Designing a minibinder against a bacterial Mut7-C RNAse domain-containing protein

The binder covers a surface made of short helices, strands and connecting loops, where aromatic side chains lie among lysines and exposed backbone groups. The target is a bacterial Mut7-C RNAse domain-containing protein, and the sequence here may be just one domain of it. Every structure and outcome below is a computed prediction, not a measurement.

Target sequence: MRVTIIAMKSKPRFLADAMLGKLSTWLRILGWDAEYVKGRPTEELLEKAKEEDRILLTRRQGLEDERLVFVESEILADQLRQLEELYKILTNSEPFSRCIDCNVVLQAVDKAEVKGKVPFYTFQTQQEFSRCPRCNKIFWPGSHHTAMLRKIKGLKES

Starting binder, a 94-residue minibinder: QLSRKEILKMAEDAFDYMDDNFDDDDNEDAIDEILYELEEILEELEENDDDNDKAIALIKDMLDFFADPDSFNMSGSKYYYFVMYFTKLIELLQ

Structure prediction before any mutation:
């Protein structure tokens, strides 16, 4: 049975189960609100997802729910493709807008403020920097991340 | 004595291998692997006759960043920086 994307009125938010850590990191790189939780029973995570208006992503079988997506592949490129079909996570992405660690929206920061806080070549070549308001870590998007995202997307082409 | 094209393929193969084997839940060895691959690529670039100054400068930044345990106190996850830096290196080699 296919999940119908038509009914989505707001941006989807995700809760990733164990074994989906890399997927949750990529969702955050792509700008999606995604939590990652290990060491909990699937039923408990499904309850949490419903309470927080999130979609539970899992590779564990045995439970079916409208808020649960069974991630069919172990391979990241296939996982991203599945979520692209369901939620347009690549098409509607806002790359590097969200902190990978804290899952909060990043704030732009003046380049002068990061001098000495990032590697030398990075500082010389990057013009735009962001900071997480919660953990203060510095992030820098670059045009080459788009090429990498295309490469991951194209792995299915074989 | 590798050509620039061969060094590019070397970097692409290294990235794909490490990405396939990067375990977010258990990555103690991931830093050592990143450093090893970067040293191999750097050696080939320094022996190569082409103008590789930008790629060499980037690899030196990467070596300093990944070898310093304090880097991860300032900056995000190891996987994020692995992807960002390595894909930039691949872009510079094209």

In the starting model, the binder's third helix lies against target Pro119 to Thr122. Its fourth helix reaches target Trp26, Ile29, Phe96 and the stretch from Ile138 to Pro141, while its first helix and the following loop meet target Lys22 and Lys38. A script picks the edits, and each mutant is built on and compared with the incumbent, the best design so far.

The first mutant combines p.Asp61Lys, p.Met84Trp and p.Lys88His, and I'd call it a heavy loser for predicted binding. In the incumbent, binder Asp61 rests against target Pro119 and Tyr121 and hydrogen-bonds to the backbone of Phe120, Tyr121 and Thr122. Binder Met84 touches target Pro141, and binder Lys88 has no stable partner. The mutant cannot be placed reliably, so there are no new contacts to read. Reversing the charge at 61 or crowding 84 could each be responsible.

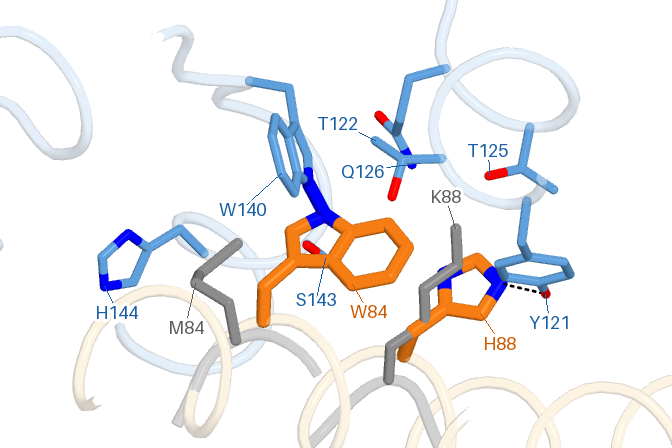
Binder edits p.Met84Trp and p.Lys88His near target Trp140, Ser143 and His144, with old side chains in gray, new ones in orange and target residues in blue. Only one of the repeated predictions is pictured each time, with dashes for its possible hydrogen bonds; the text counts only contacts that most of the models share.

On its own, p.Asp61Val shifts predicted binding unfavorably. No dependable binding arrangement emerges. Target residues 120 to 122 begin a helix, where backbone NH groups typically lack partners and welcome a carboxylate. Valine cannot accept hydrogen bonds through its side chain, so I infer that it gives up a useful cap on that helix.

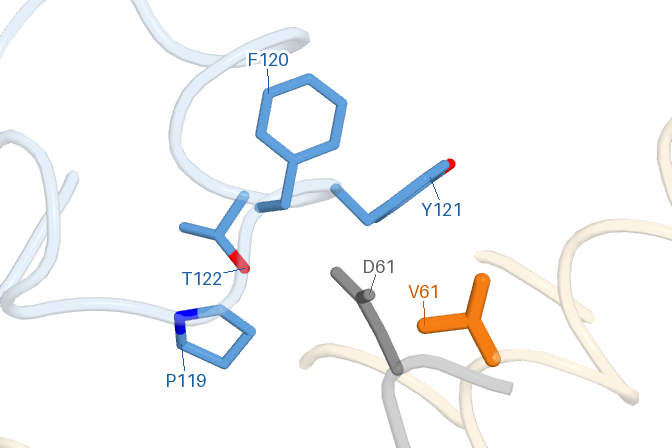
Binder p.Asp61Val beside target Pro119, Phe120, Tyr121 and Thr122.

It seems that the set p.Asp61Gly, p.Tyr85Met and p.Leu92Phe is unfavorable to predicted binding. Besides the Asp61 side chain, it removes the hydroxyl-bearing ring of binder Tyr85, which hydrogen-bonds to target Thr122 and leans on Trp140. It also enlarges binder Leu92, a neighbor of target Tyr121. All three edits fall around one patch, and with the mutant's position uncertain I can't divide the blame.

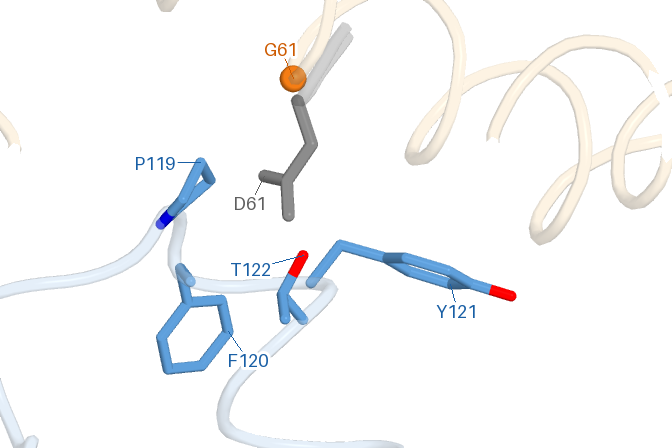
Binder p.Asp61Gly with target residues Pro119 through Thr122.

Compared with the incumbent, the binder carrying p.Asp61Trp, p.Phe65Ile and p.Tyr80Phe shows a loss of predicted affinity. Binder Phe65 normally covers target Pro119, and binder Tyr80 sits among target Ile29, Phe96, Ile100 and Phe139. Dropping a hydroxyl at 80 looks mild next to losing the ring at 65 and putting a bulky indole at 61, but the modelled complex is too uncertain to confirm that.

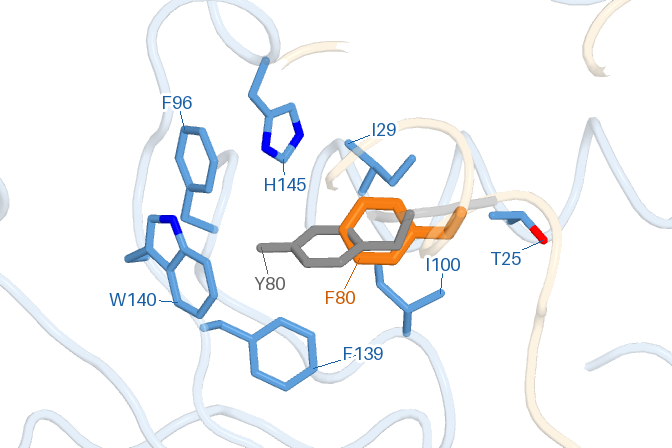
Binder p.Tyr80Phe among target Ile29, Phe96, Ile100 and Phe139.

Looking at p.Phe15Tyr, p.Asp61Leu and p.Ser75Leu together, the predicted verdict is strongly unfavorable. Binder Phe15 only grazes target Met148, and binder Ser75, in a loop, makes no lasting contact. Leucine is close to aspartate in shape but cannot cap a helix. The mutant finds no convincing placement, and the old contacts don't explain why the drop is so large.

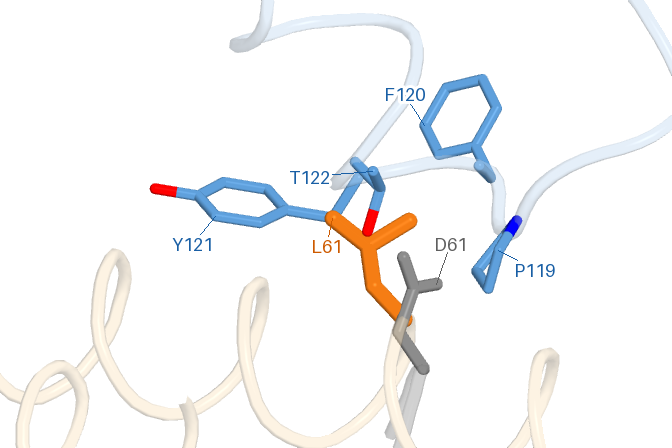
Binder p.Asp61Leu, overlaid on the earlier design's pose, next to target Pro119 through Thr122.

Taken alone, p.Asp61Gly is what I'd call a loser for predicted binding. Again the binder has no well-defined position. Glycine cannot be too big for the site, so the likelier costs are the missing side-chain hydrogen bonds and packing, and perhaps a floppier third helix.

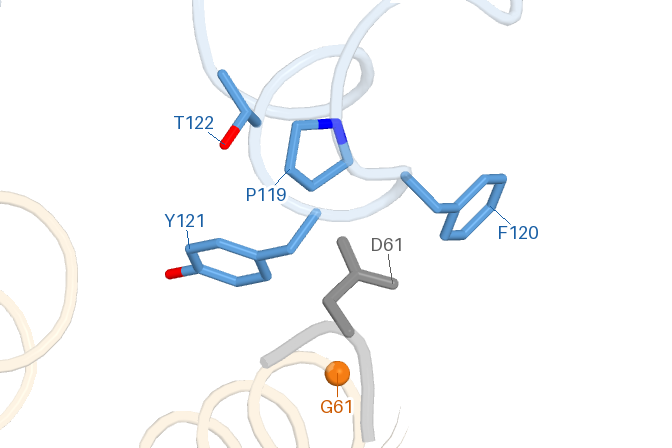
The single binder edit p.Asp61Gly facing target Pro119, Phe120, Tyr121 and Thr122.

Placing p.Tyr81Ile in the incumbent moves predicted binding in the unfavorable direction. Binder Tyr81, on the fourth helix, hydrogen-bonds to the backbone of target Ile138 and lies against Trp140. Isoleucine offers neither a polar group nor a flat ring, and the model no longer settles on a complex. My reading is that hydrophobicity alone is not enough beside this strand.

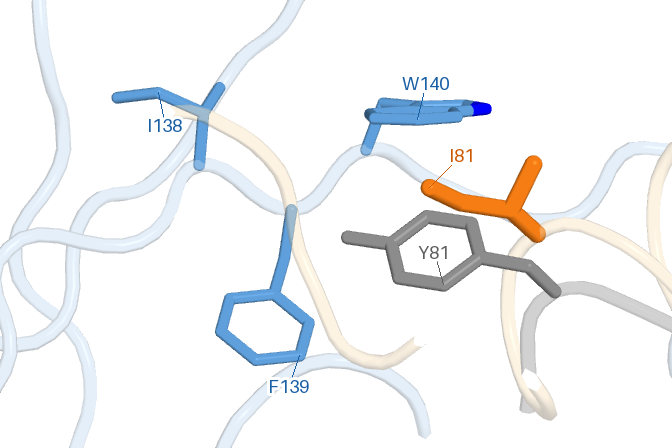
Binder p.Tyr81Ile alongside target Ile138, Phe139 and Trp140.

The combination of p.Ala57Met, p.Leu58Ala and p.Asp61Ile appears very unfavorable to predicted binding. In the incumbent, all three binder residues cradle target Tyr121. Enlarging one, shrinking the next and making the third nonpolar probably spoils that fit, though there is no trustworthy model of the mutant complex to check.

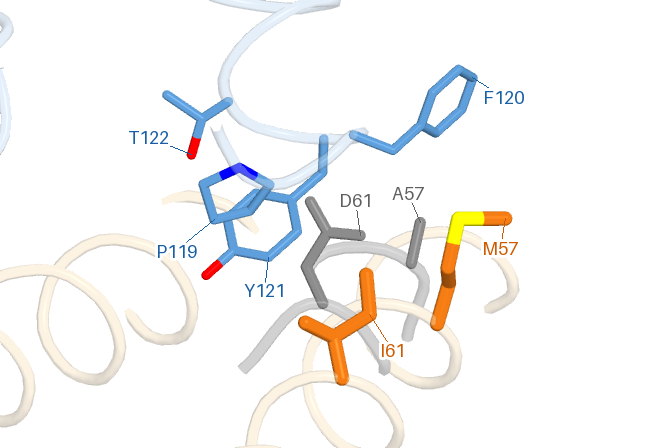
Binder p.Asp61Ile and p.Ala57Met around target Tyr121 and its neighbors Pro119, Phe120 and Thr122.

Relative to the incumbent, the mutant with p.Asp61Glu, p.Phe65Asp and p.Tyr79Asp shows a large loss of predicted affinity. Binder Tyr79 lies against target Lys22 and Trp26 and hydrogen-bonds to the latter. It and binder Phe65 both trade a ring for a small charged group that is costly to bury. No reliable complex results, and this says little about whether glutamate alone could serve at 61.

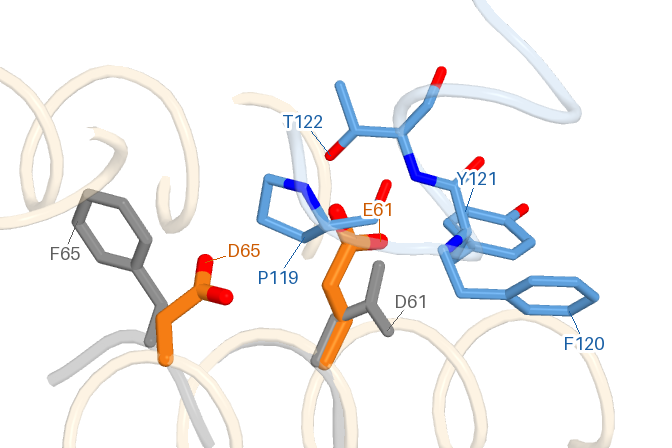
Binder p.Asp61Glu and p.Phe65Asp, overlaid on the earlier design's pose, near target Pro119 through Thr122.

For p.Asp61Phe, p.Tyr79Gln and p.Met84Thr, the predicted binding verdict is neutral. The binder shifts on the target. Its Phe61 still packs against target Pro119 and Tyr121, without the hydrogen bonds, and its Gln79 only brushes target Thr25 and Trp26. Binder Thr84 touches and hydrogen-bonds to target Trp140, and binder Met74 now meets target Val118 and Pro119, while binder Tyr81 loses its bond to target Ile138. So Asp61 is replaceable in some company, apparently when other contacts compensate. The incumbent stays.

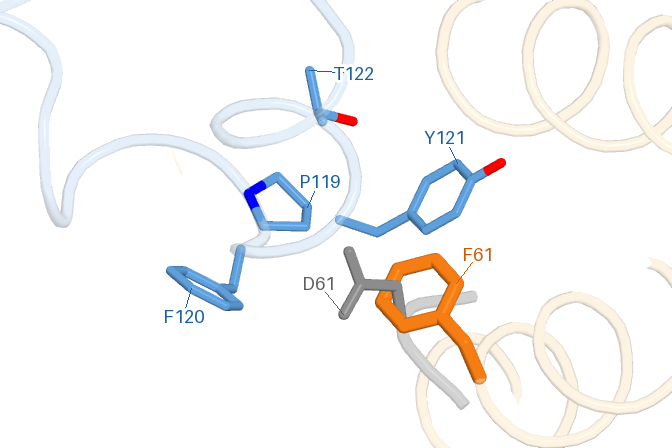
Binder p.Asp61Phe against target Pro119, Phe120, Tyr121 and Thr122.

With p.Asp20Leu, p.Asp24Asn and p.Asp61Val, I'd call the mutant a loser for predicted binding. Binder Asp20 scarcely reaches target Lys22, and binder Asp24 touches target Gly21. The placement is uncertain, and the setback resembles that of p.Asp61Val alone, so removing the other two charges offers no evident rescue.

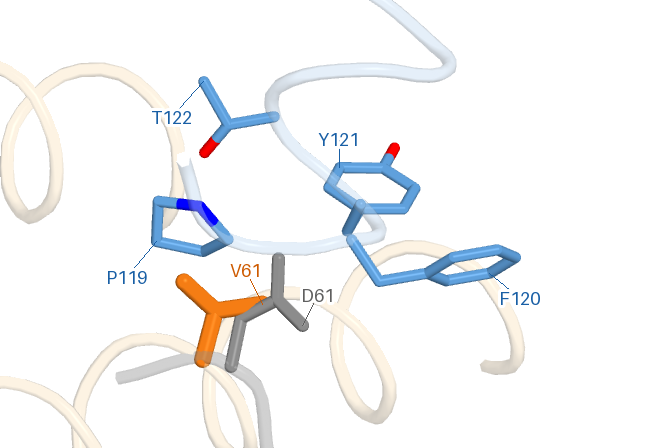
Binder p.Asp61Val, overlaid on the earlier design's pose, by target Pro119 through Thr122.

Putting p.Phe72Tyr into the incumbent shifts predicted binding favorably, and by a wide margin. Binder Phe72, in the loop before the fourth helix, has no consistent contact, whereas Tyr72 lies along target Lys117, Val118 and Pro119. Next door, binder Asn73 gains a backbone-to-backbone hydrogen bond with target Lys117, and binder Glu12 forms a salt bridge with target Arg150. The new hydroxyl has no identified partner on the target, so it may work by favoring a loop conformation that brings the ring into contact. This mutant becomes the incumbent.

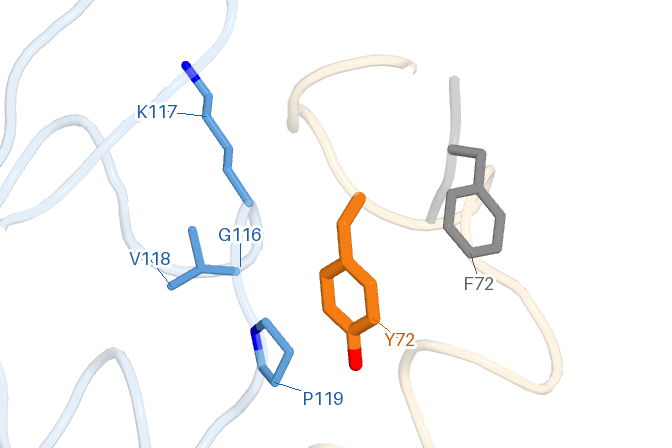
Binder p.Phe72Tyr beside target Gly116 through Pro119, with the old binder overlaid on the new pose.

It seems that p.Met84Val is inconsequential for predicted binding in this incumbent. Binder Met84 now touches target Trp140, Gly142 and His144. Valine keeps Trp140 and Gly142 and exchanges His144 for Phe96, which looks like an even trade of packing. The edit is not kept.

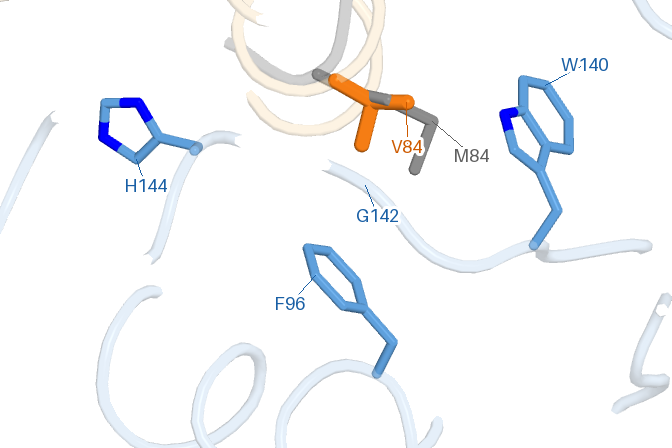
Binder p.Met84Val among target Phe96, Trp140, Gly142 and His144.

Against the incumbent, the binder carrying p.Lys54Glu, p.Tyr80Gln and p.Tyr81His shows a gain in predicted affinity. Binder residue 54 only skims target Tyr121 either way. Binder Gln80 gives up tyrosine's contacts with target Ile29 and His144, but stays against Ile100 and Phe139 and hydrogen-bonds to the backbone of Arg98 and Ile100. Binder His81 keeps the bond to target Ile138 and the contact with Trp140, and adds Phe139. Unlike isoleucine, it is still a polar ring.

The binder also shifts: its Asp19 forms a salt bridge with target Lys22, its Phe65 meets target Pro119 and its Met74 meets target Ile138, while its Asn73 lets go of target Lys117 and Asn136. No single edit can claim the gain, and all three join Tyr72 in the new incumbent.

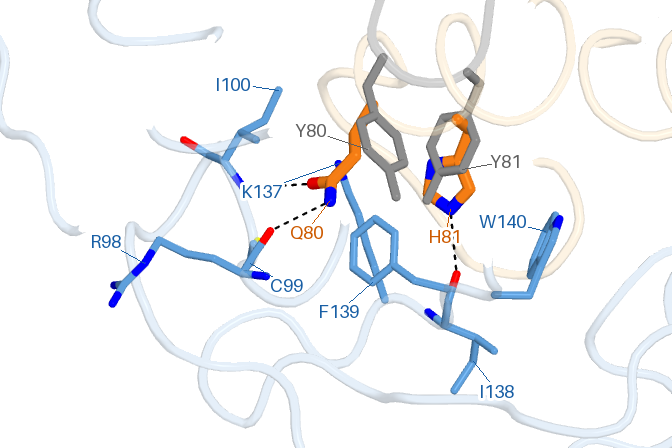
Binder p.Tyr80Gln and p.Tyr81His near target Arg98, Ile100, Ile138, Phe139 and Trp140.

Turning to p.Val83Leu, the predicted verdict is strongly unfavorable. Valine and leucine at this fourth-helix position touch the same target residues, Trp26, Ile29 and Phe96, so the local contacts don't explain it. Elsewhere, the newly gained contacts of binder Asp19, Phe65 and Met74 disappear. Perhaps, with these neighbors, the longer side chain nudges the binder out of its seat.

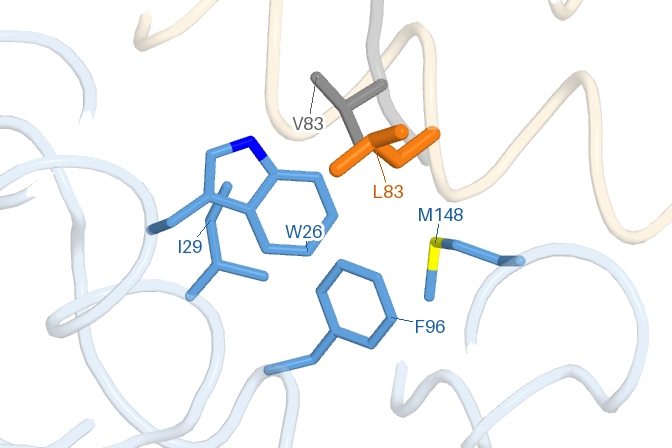
Binder p.Val83Leu facing target Trp26, Ile29, Phe96 and Met148.

Tried in the current incumbent, p.Met84Val is one I'd call a heavy loser for predicted binding. Binder Met84 here spans target Phe96, Phe139, Trp140 and Gly142, and with valine the complex is no longer placed with any certainty. The same edit was neutral earlier, so methionine's reach may matter more once binder residues 80 and 81 are smaller.

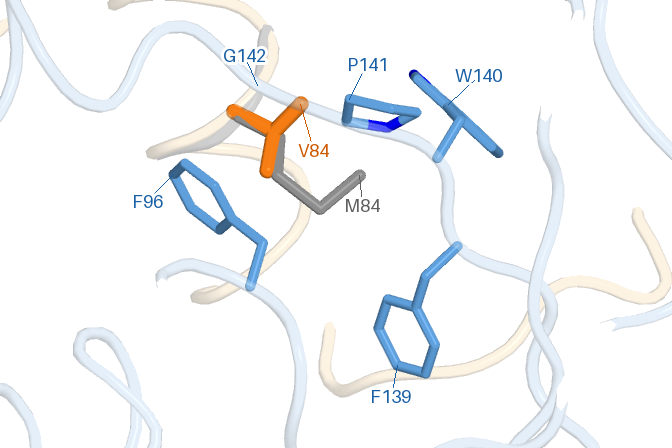
Binder p.Met84Val, overlaid on the earlier design's pose, near target Phe96 and Phe139 through Gly142.

Together, p.Val83Leu, p.Met84Val and p.Lys88Asp shift the incumbent's predicted binding favorably. Binder Leu83 now lies on target Trp26 and Met148, and binder Val84 on target Phe96 and Pro141. Where binder Lys88 hardly reaches target Ser143, Asp88 nestles against Gly142 and Ser143, hydrogen-bonding to the backbone of Ser143 and His144 and to the His144 side chain. Binder Asn73 gains bonds to the backbone of target Cys135 and Asn136, and binder Ser77 to target Asp101, although binder Gln80 loses target Arg98 and binder Met74 loses target Ile138.

The first two edits were each very costly alone in this same incumbent. Asp88 may supply an anchor that makes them fit, or growing 83 while shrinking 84 may be complementary, and no mutant separates those explanations. All three are kept.

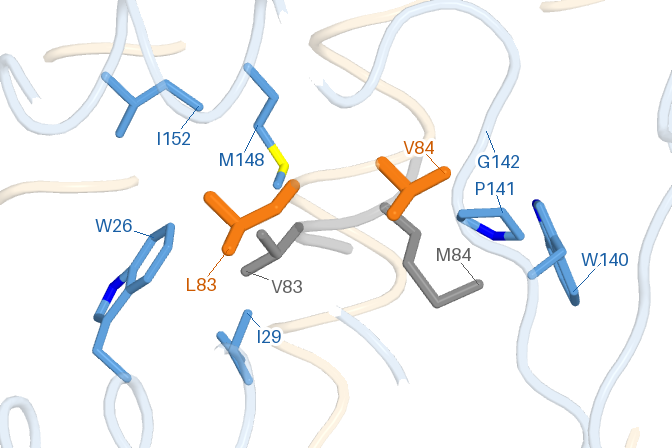
Binder p.Met84Val and p.Val83Leu among target Trp26, Trp140, Pro141 and Met148.

That mutant is the best design overall, with a confidently modelled interface and far better predicted binding than the start. It carries p.Lys54Glu, p.Phe72Tyr, p.Tyr80Gln, p.Tyr81His, p.Val83Leu, p.Met84Val and p.Lys88Asp.

Final binder: QLSRKEILKMAEDAFDYMDDNFDDDDNEDAIDEILYELEEILEELEENDDDNDEAIALIKDMLDFFADPDSYNMSGSKYQHFLVYFTDLIELLQ

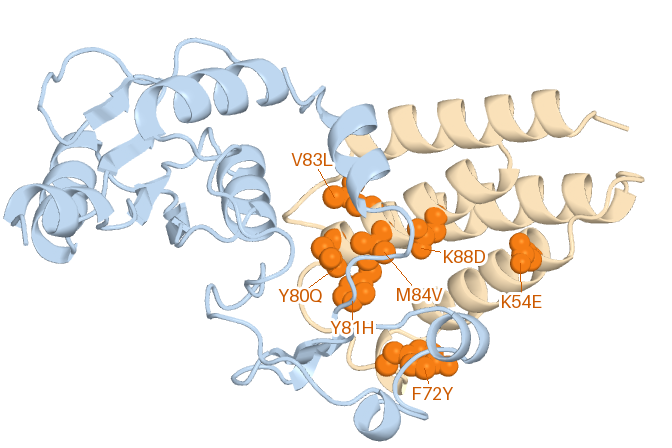
The whole final complex, with the target in pale blue, the binder in pale orange and side chains that differ from the start as orange spheres.

So what does this target want? The predictions favor hydrophobic packing bordered by polar side chains that meet exposed backbone. On the binder, that means aspartate at 61 for target Tyr121 and Thr122, with Ala57 and Leu58 against the Tyr121 ring and Phe65 over target Pro119. Tyrosine at 72, along target Lys117 to Pro119, is the clearest single gain. Position 81 suits a hydrogen-bonding ring, tyrosine or histidine, for target Ile138 and Trp140, while 80 accommodates glutamine. Binder Tyr79 and Tyr85 combine packing and hydrogen bonding around target Trp26, Thr122 and Trp140, and binder Asp19 and Asp25 pair with target Lys22 and Lys38, though none of these four is tested alone.

The predictions argue against valine or glycine at 61, isoleucine at 81, and lone size changes at 83 or 84 once Gln80 and His81 are in place. There they favor Leu83, Val84 and Asp88 as a set, with the aspartate facing the backbone of target Ser143 and His144.